# Mutating a minibinder against a chorismate--pyruvate lyase family enzyme

The starting design was a 68-residue minibinder that laid two helices against a chorismate--pyruvate lyase family enzyme from Methanopyri. All structures and outcomes here came from computed predictions of the interface, not from measurements.

Target: MEVPLLEVLLYTDGSVTRILERFFEEVTIDPLETRKLKVEGREARLLGVPDGDTVYVRRVVIKVDGRPAILATSLARPDNLPGRLRRLVLQSRKPLGKMIEELRLETRREILRVEEARPSPEDEEILDVSVPKIPWREYLVYHRRTPMLLIRERFNPEVLGREG

Starting binder: DERIIRVLIRFLQEAPDNPEAPALFYKFSRAYAFYKRAQASGDPGLQRQARATIDAVLDEMNRFVDNN

Here is the predicted structure of the unmutated complex.
């Protein structure tokens, strides 16, 4: 069945994991990194925090039917994370979108960038891609009109850009 | 194409879970396949025909969501 799946994922204001579950039998989240990071510059401005403030960084690979599809990085502003979500971000294998839905948080998403880039060495290793360009996007998630998450997603077009 | 993507996202998010939804999604997939072939052909006549076809399906998808 032929559909523009990659474009849907790039421009959805909903959960990418929920969309992937409609098209693949298995969607899994493999954690790569969870740590604290002092943010500065653009990231600090986007999250509305001073330079040098500490945020949580969570990095995962989303796999579909065992194939790496999305390399996702989330920067979480701790003072605007509800306490339950803060614990889950640090310890859970669940997608952040599903956790937000399960907690019934009222959020707004704002897409900042949708672009193509040459794969980094990390993209090539983690996503197993050998293409000249991959699409990526960057968006903010607001909670109570304040930034909560800054998210970057790098997409594997070999998995997601199917010809029908 | 912005309209195709916007309507499809809305359909995937909002369409009710009933038997008519999969049938309409299949209709979209066929129209989209024609749209892609017409774009690859470079033939302006086929491109216009394919556009009209997919626009009609997009209208049907929107009505389906609006009415359910």
């Amino acid at each position: 069945m032929e559909v523009p799946l990659l474009e849907v994922l790039l421009y959805t204001d909903g959960s990418v994991t929920r969309i992937l579950e409609r098209f693949f039998e298995e969607v899994t989240i493999d954690p790569l990194e969870t740590r604290k990071l002092k943010v500065e510059g653009r990231e600090a401005r986007l999250l509305g925090v001073p330079d040098g403030d500490t945020v949580y960084v969570r990095r995962v690979v989303i796999k579909v039917d065992g194939r790496p599809a999305i390399l996702a990085t989330s920067l979480a502003r701790p003072d605007n994370l509800p306490g339950r979500l803060r614990r889950l971000v640090l310890q859970s294998r669940k997608p952040l979108g599903k956790m937000i839905e399960e907690l019934r948080l009222e959020t707004r998403r704002e897409i900042l960038r949708v672009e193509e880039a040459r794969p980094s060495p990390e993209d090539e290793e983690i996503l197993d891609v050998s293409v000249p360009k991959i699409p990526w996007r960057e968006y903010l998630v607001y909670h109570r009109r304040t930034p909560m998450l800054l998210i970057r997603e790098r997409f594997n077009p070999e998995v997601l850009g199917r010809e029908g | 194409d912005e309209r195709i993507i916007r309507v499809l996202i809305r359909f995937l998010q909002e369409a009710p879970d009933n038997p008519e939804a999969p049938a309409l999604f299949y209709k979209f997939s066929r129209a989209y396949a024609f749209y892609k072939r017409a774009q690859a052909s470079g033939d302006p006549g086929l491109q216009r025909q394919a556009r009209a076809t997919i626009d009609a399906v997009l209208d049907e998808m929107n009505r389906f969501v609006d009415n359910n």

On the binder's first helix, I5, L8, I9 and L12 covered a largely hydrophobic patch formed by target P4, E7, V8, Y11, T12 and F23. Binder Q13 hydrogen-bonded to target T12 and D13. On the second helix, F25, F28, S29, Y32, A33 and K36 lined the target's N-terminal loop, M1 to P4. Each mutant was built from, and compared with, the running best, initially this design.

## I9L and Q13M

With I9L and Q13M, predicted affinity fell sharply. Isoleucine had packed against target V8, Y11 and T12, whereas leucine touched T12 and I19. Methionine exchanged glutamine's hydrogen bonds for packing against target R18 and I19. Either loss could have mattered, and neither mutation was kept.

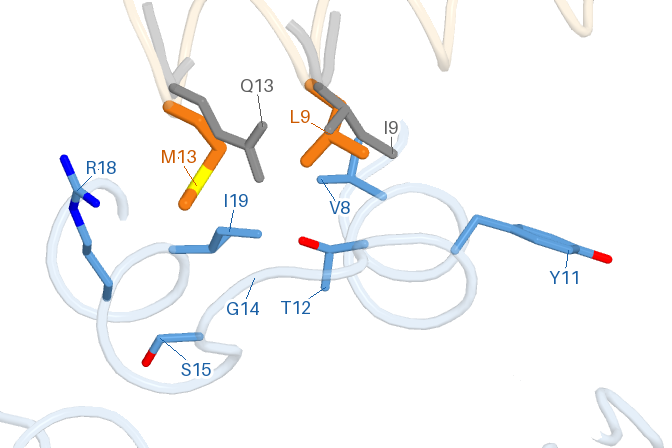
I9L and Q13M near target V8, Y11, T12, R18 and I19, with old side chains gray, new ones orange and target residues blue. In every panel, a dashed line is a polar contact in that particular model; the description keeps to bonds found in a majority of the models.

## Q13N and A33G

The Q13N and A33G mutant outperformed the start in silico and became the running best. The shorter amide still hydrogen-bonded to target T12. Glycine gave up most of alanine's contact with target E2, while binder R37 gained a salt bridge to that glutamate. Removing the methyl group may have made room, but neither mutation was tested alone.

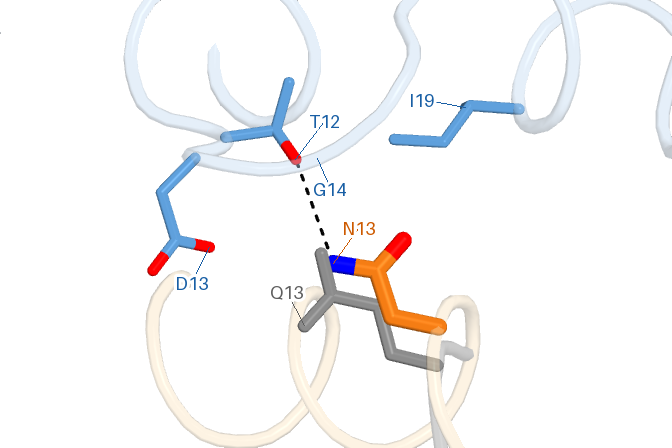
Q13N beside target T12, D13, G14 and I19.

## F28N and K36H

Predicted affinity was far lower with F28N and K36H, which were discarded. Binder F28 had rested on target P4, and K36 now lay near the like-charged target R162. The mutant could not be placed reliably, so a cost from losing the ring against proline was only an inference.

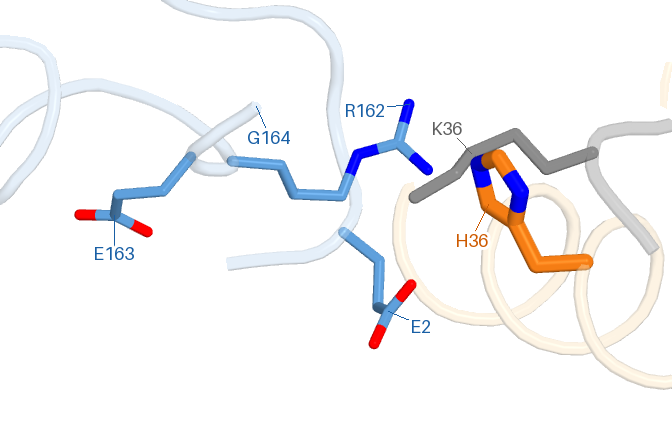
K36H with target E2, R162 and E163.

## I9K and F25M

Combining I9K with F25M greatly decreased predicted affinity, and both were dropped. No dependable binding mode emerged. Binder I9 had covered target V8, Y11 and T12, and binder F25 had covered target M1, V3 and F23. Burying lysine's charge was a plausible penalty, though methionine may have contributed.

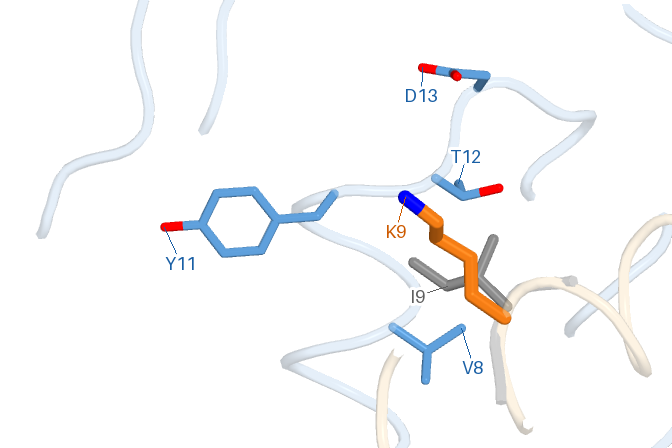
I9K near target V8, Y11 and T12.

## L12V and S29V

The L12V and S29V mutant heavily underperformed in silico and was set aside. Its position on the target was uncertain. Binder L12 had packed against target R22 and F23, while binder S29 had hydrogen-bonded to the backbone of target E2. Valine lacks both leucine's reach and serine's hydroxyl, which may have explained the result.

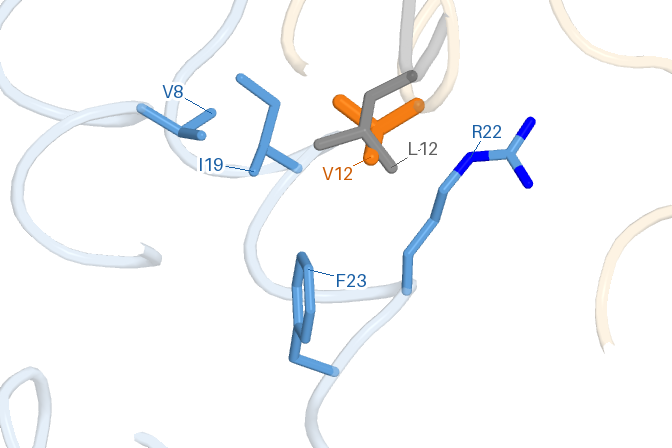
L12V among target V8, I19, R22 and F23.

## L8V and G33T

L8V with G33T lowered predicted affinity, leaving the running best unchanged. The shorter valine still touched target V8 but no longer reached target P4. Threonine hydrogen-bonded to target E2, while binder R37 lost its salt bridge there. The new bond apparently did not offset these losses.

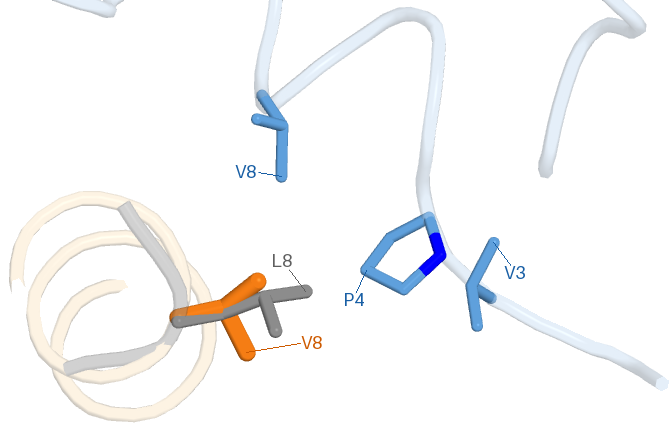
L8V beside target V3, P4 and V8.

## F28W and Y32W

After F28W and Y32W, predicted affinity fell steeply, and the pair was rejected. Both original rings had lain against target P4, with the tyrosine also covering target E2 and V3. Two tryptophans may have been too bulky, but there was no trustworthy model of the complex to show it.

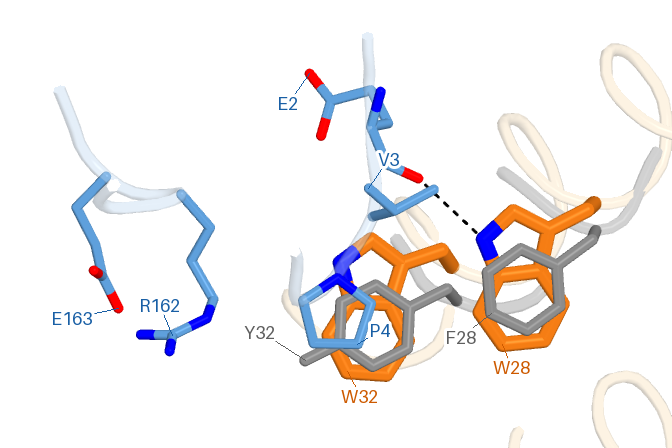
F28W and Y32W near target E2, V3 and P4.

## F25L

F25L alone increased predicted affinity and joined the running best. Leucine kept the contacts with target M1 and F23 but released V3, and binder L12 gained contact with target I19. The smaller hydrophobic side chain perhaps let the first helix settle more closely.

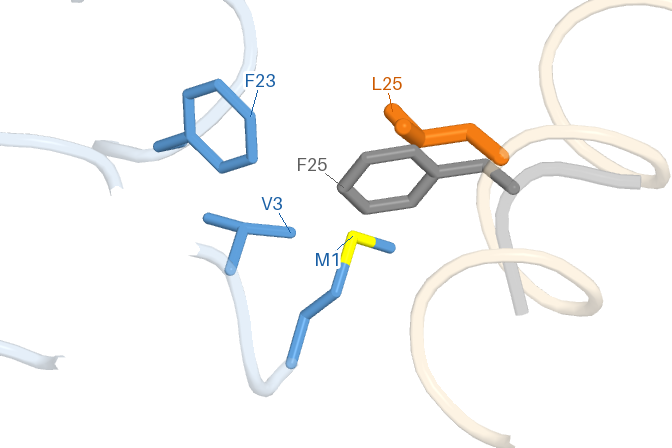
F25L with target M1, V3 and F23.

## I9Q and F28Y

I9Q and F28Y gave much lower predicted affinity and were not retained. Glutamine hydrogen-bonded to target T12 but lost isoleucine's packing against V8 and Y11. Tyrosine touched target V3 and P4, as phenylalanine had. Lost hydrophobic cover at binder position 9 seemed the likelier cause, although contacts also shifted at binder I5, N13 and S29.

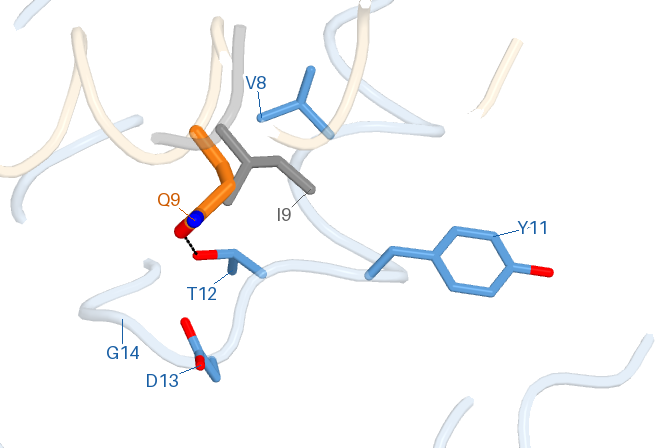
I9Q beside target V8, Y11 and T12.

## L8R and R37Y

Predicted affinity decreased greatly with L8R and R37Y, so neither went forward. Binder L8 had packed against target P4 and V8, whereas binder R37 by now had no stable partner. The mutant had no reliable placement, but a charged arginine would be expected to suit that nonpolar patch poorly.

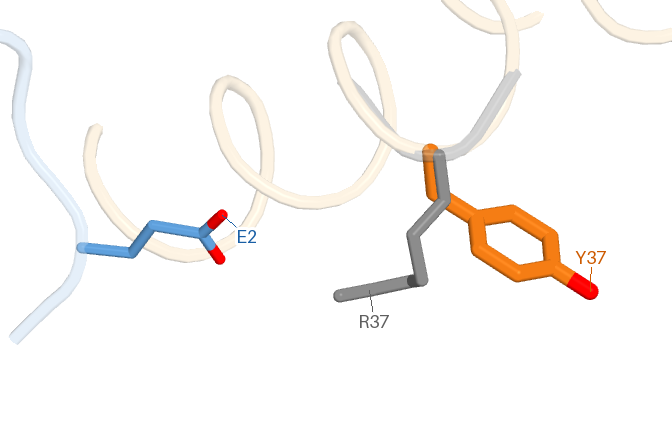
R37Y near target E2, with the mutant laid onto the earlier design's pose.

## L12W and L25V

The L12W and L25V mutant underperformed in silico by a wide margin and was dropped. Tryptophan met the same target residues as leucine: I19, R22 and F23. Valine kept target M1 but lost F23, and binder S29 also came away from target M1. Extra bulk at one position and shorter reach at the other may both have disturbed the fit.

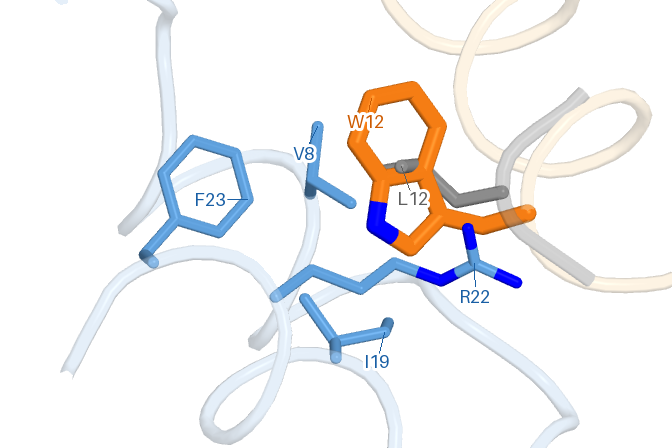
L12W among target V8, I19, R22 and F23.

## N13Y and S29Y

With N13Y and S29Y, predicted affinity was far lower, and the running best stood. Binder Y13 kept a hydrogen bond to target T12 and spread over G14, S15, R18 and I19. Binder Y29 lost serine's bond to the target E2 backbone and covered target M1, V3 and F23, contacts that binder L25 and F28 lost. The larger ring seemed to displace existing packing.

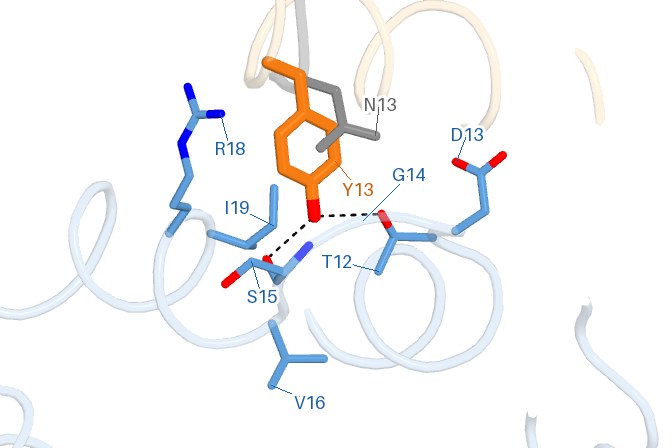
N13Y near target T12, G14, S15, R18 and I19.

## I9M and R37V

Predicted affinity fell markedly with I9M and R37V, and both were discarded. Methionine retained contact with target V8, Y11 and T12, and neither residue at binder position 37 engaged the target steadily. Binder N13 lost a hydrogen bond it had by then formed with target D13 and gained contact with target I19. These modest changes did not explain so large a fall.

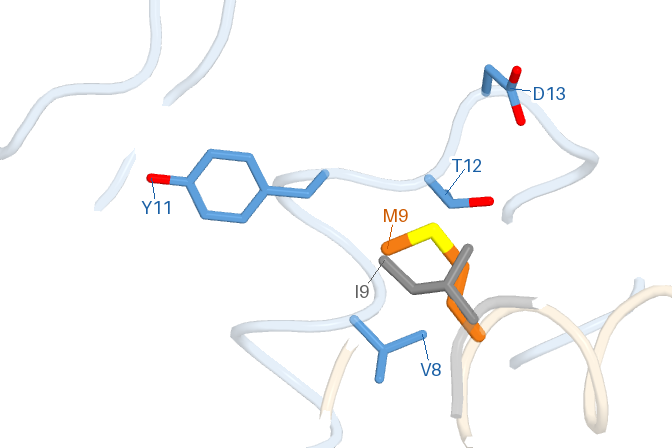
I9M with target V8, Y11, T12 and D13.

## N13D

The N13D mutant underperformed in silico, so asparagine stayed. Aspartate preserved the hydrogen bond to target T12 but lost the one to target D13. Its side chain lacks the amide's hydrogen-bond donor, and its negative charge was probably unwelcome beside the target's own aspartate.

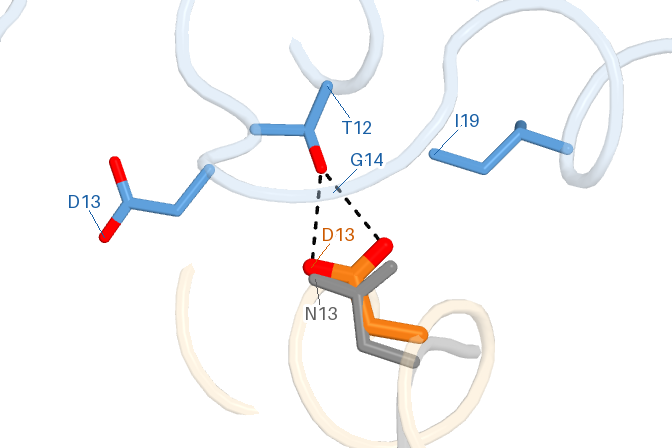
Binder mutation N13D beside target T12 and D13.

## N13M and K36Y

N13M together with K36Y decreased predicted affinity, and neither was kept. Methionine replaced the hydrogen bonds to target T12 and D13 with packing against G14, R18 and I19 and a backbone hydrogen bond to R18. Binder L12 lost target I19. Tyrosine only grazed target R162, much as lysine had grazed target E2. The new packing appeared a poor substitute for the amide's bonds.

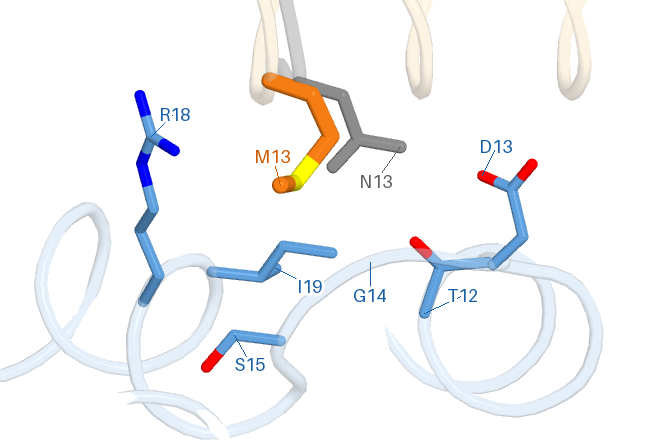
N13M near target T12, D13, G14, R18 and I19.

## Y32I

On its own, Y32I made predicted affinity much lower and was rejected. Tyrosine had spanned target E2, V3 and P4, while isoleucine reached only E2. Binder S29 also lost target M1, and binder K36 approached the like-charged target R162. A broad, flat ring probably covered this loop better than a short, branched side chain.

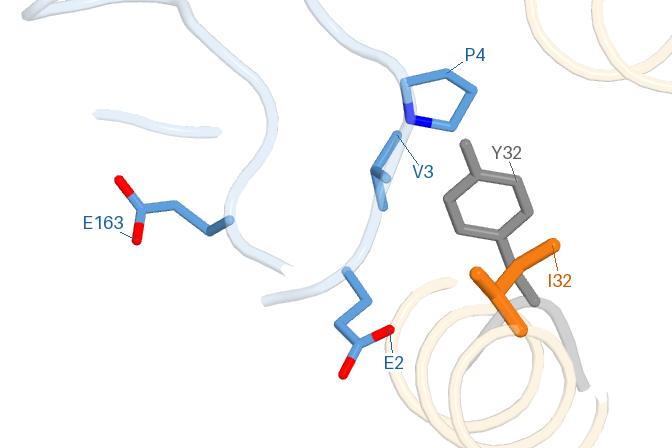
Y32I with target E2, V3 and P4.

## I5L and Y26K

Predicted affinity rose with I5L and Y26K, and both entered the running best. Leucine left target P4, kept E7 and gained V8 and Y11, while binder L12 also reached target V8. Lysine just brushed target M1, where tyrosine had made no lasting contact. Fuller hydrophobic packing was a plausible reason, though the two mutations were not separated.

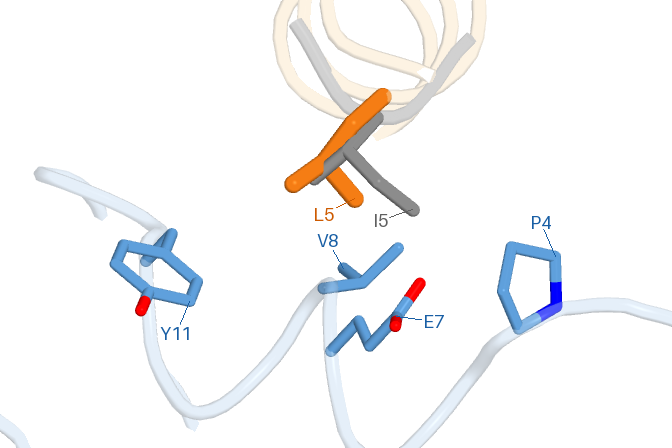
I5L beside target P4, E7, V8 and Y11.

## A21S

A21S left predicted affinity essentially unchanged and was not carried forward. Alanine and serine each made only glancing contact with target R22, so the added hydroxyl probably had little to do at this edge of the interface.

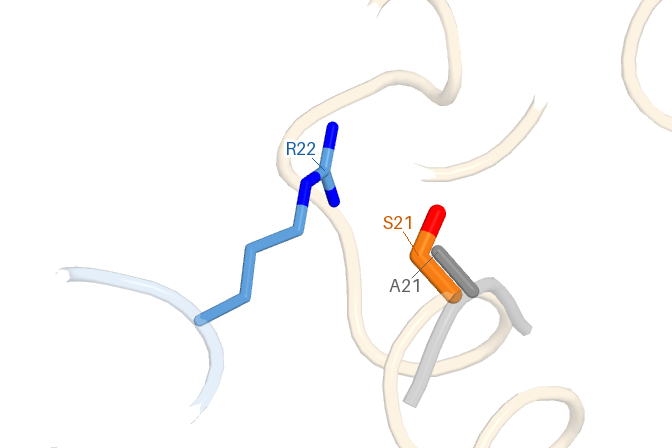
A21S near target R22.

## The final design and what this target wants

The overall best design carried I5L, Q13N, F25L, Y26K and A33G. Its predicted affinity was far higher than that of the start, and its interface was modelled with confidence.

Final binder: DERILRVLIRFLNEAPDNPEAPALLKKFSRAYGFYKRAQASGDPGLQRQARATIDAVLDEMNRFVDNN

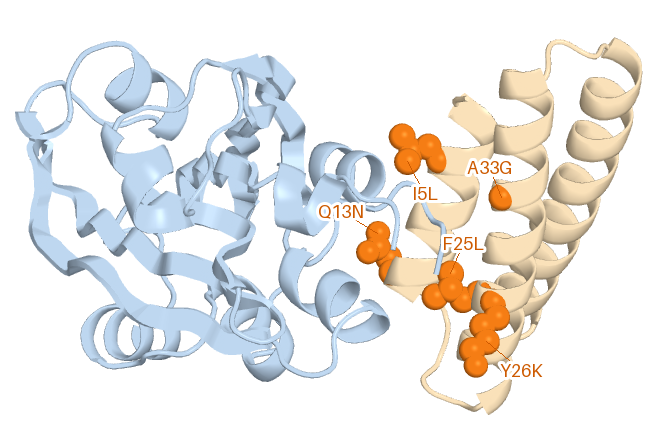
The whole final complex, with the target pale blue, the binder pale orange and side chains that differ from the start as orange spheres.

On the binder's first helix, the predictions favored medium-sized aliphatic side chains, L5, L8, I9 and L12, gathered around target V8 and extending to P4, Y11, I19 and F23. Beside them, they favored a neutral amide at binder position 13, hydrogen-bonded to target T12 and D13. The backbones of binder L12 and A15 added hydrogen bonds to target R22.

On the second helix, they favored leucine at position 25 against target M1 and F23, and the rings of binder F28 and Y32 over target V3 and P4. The small, polar binder S29 bonded to the backbone of target E2, and binder K36 formed a salt bridge with that glutamate.

Single mutations argued against aspartate at binder position 13 and isoleucine at 32. Less directly, paired mutations argued against replacing binder I9, putting charged or polar groups on the hydrophobic patch, shortening interface leucines to valine, and crowding the interface with larger rings, even where those added contacts.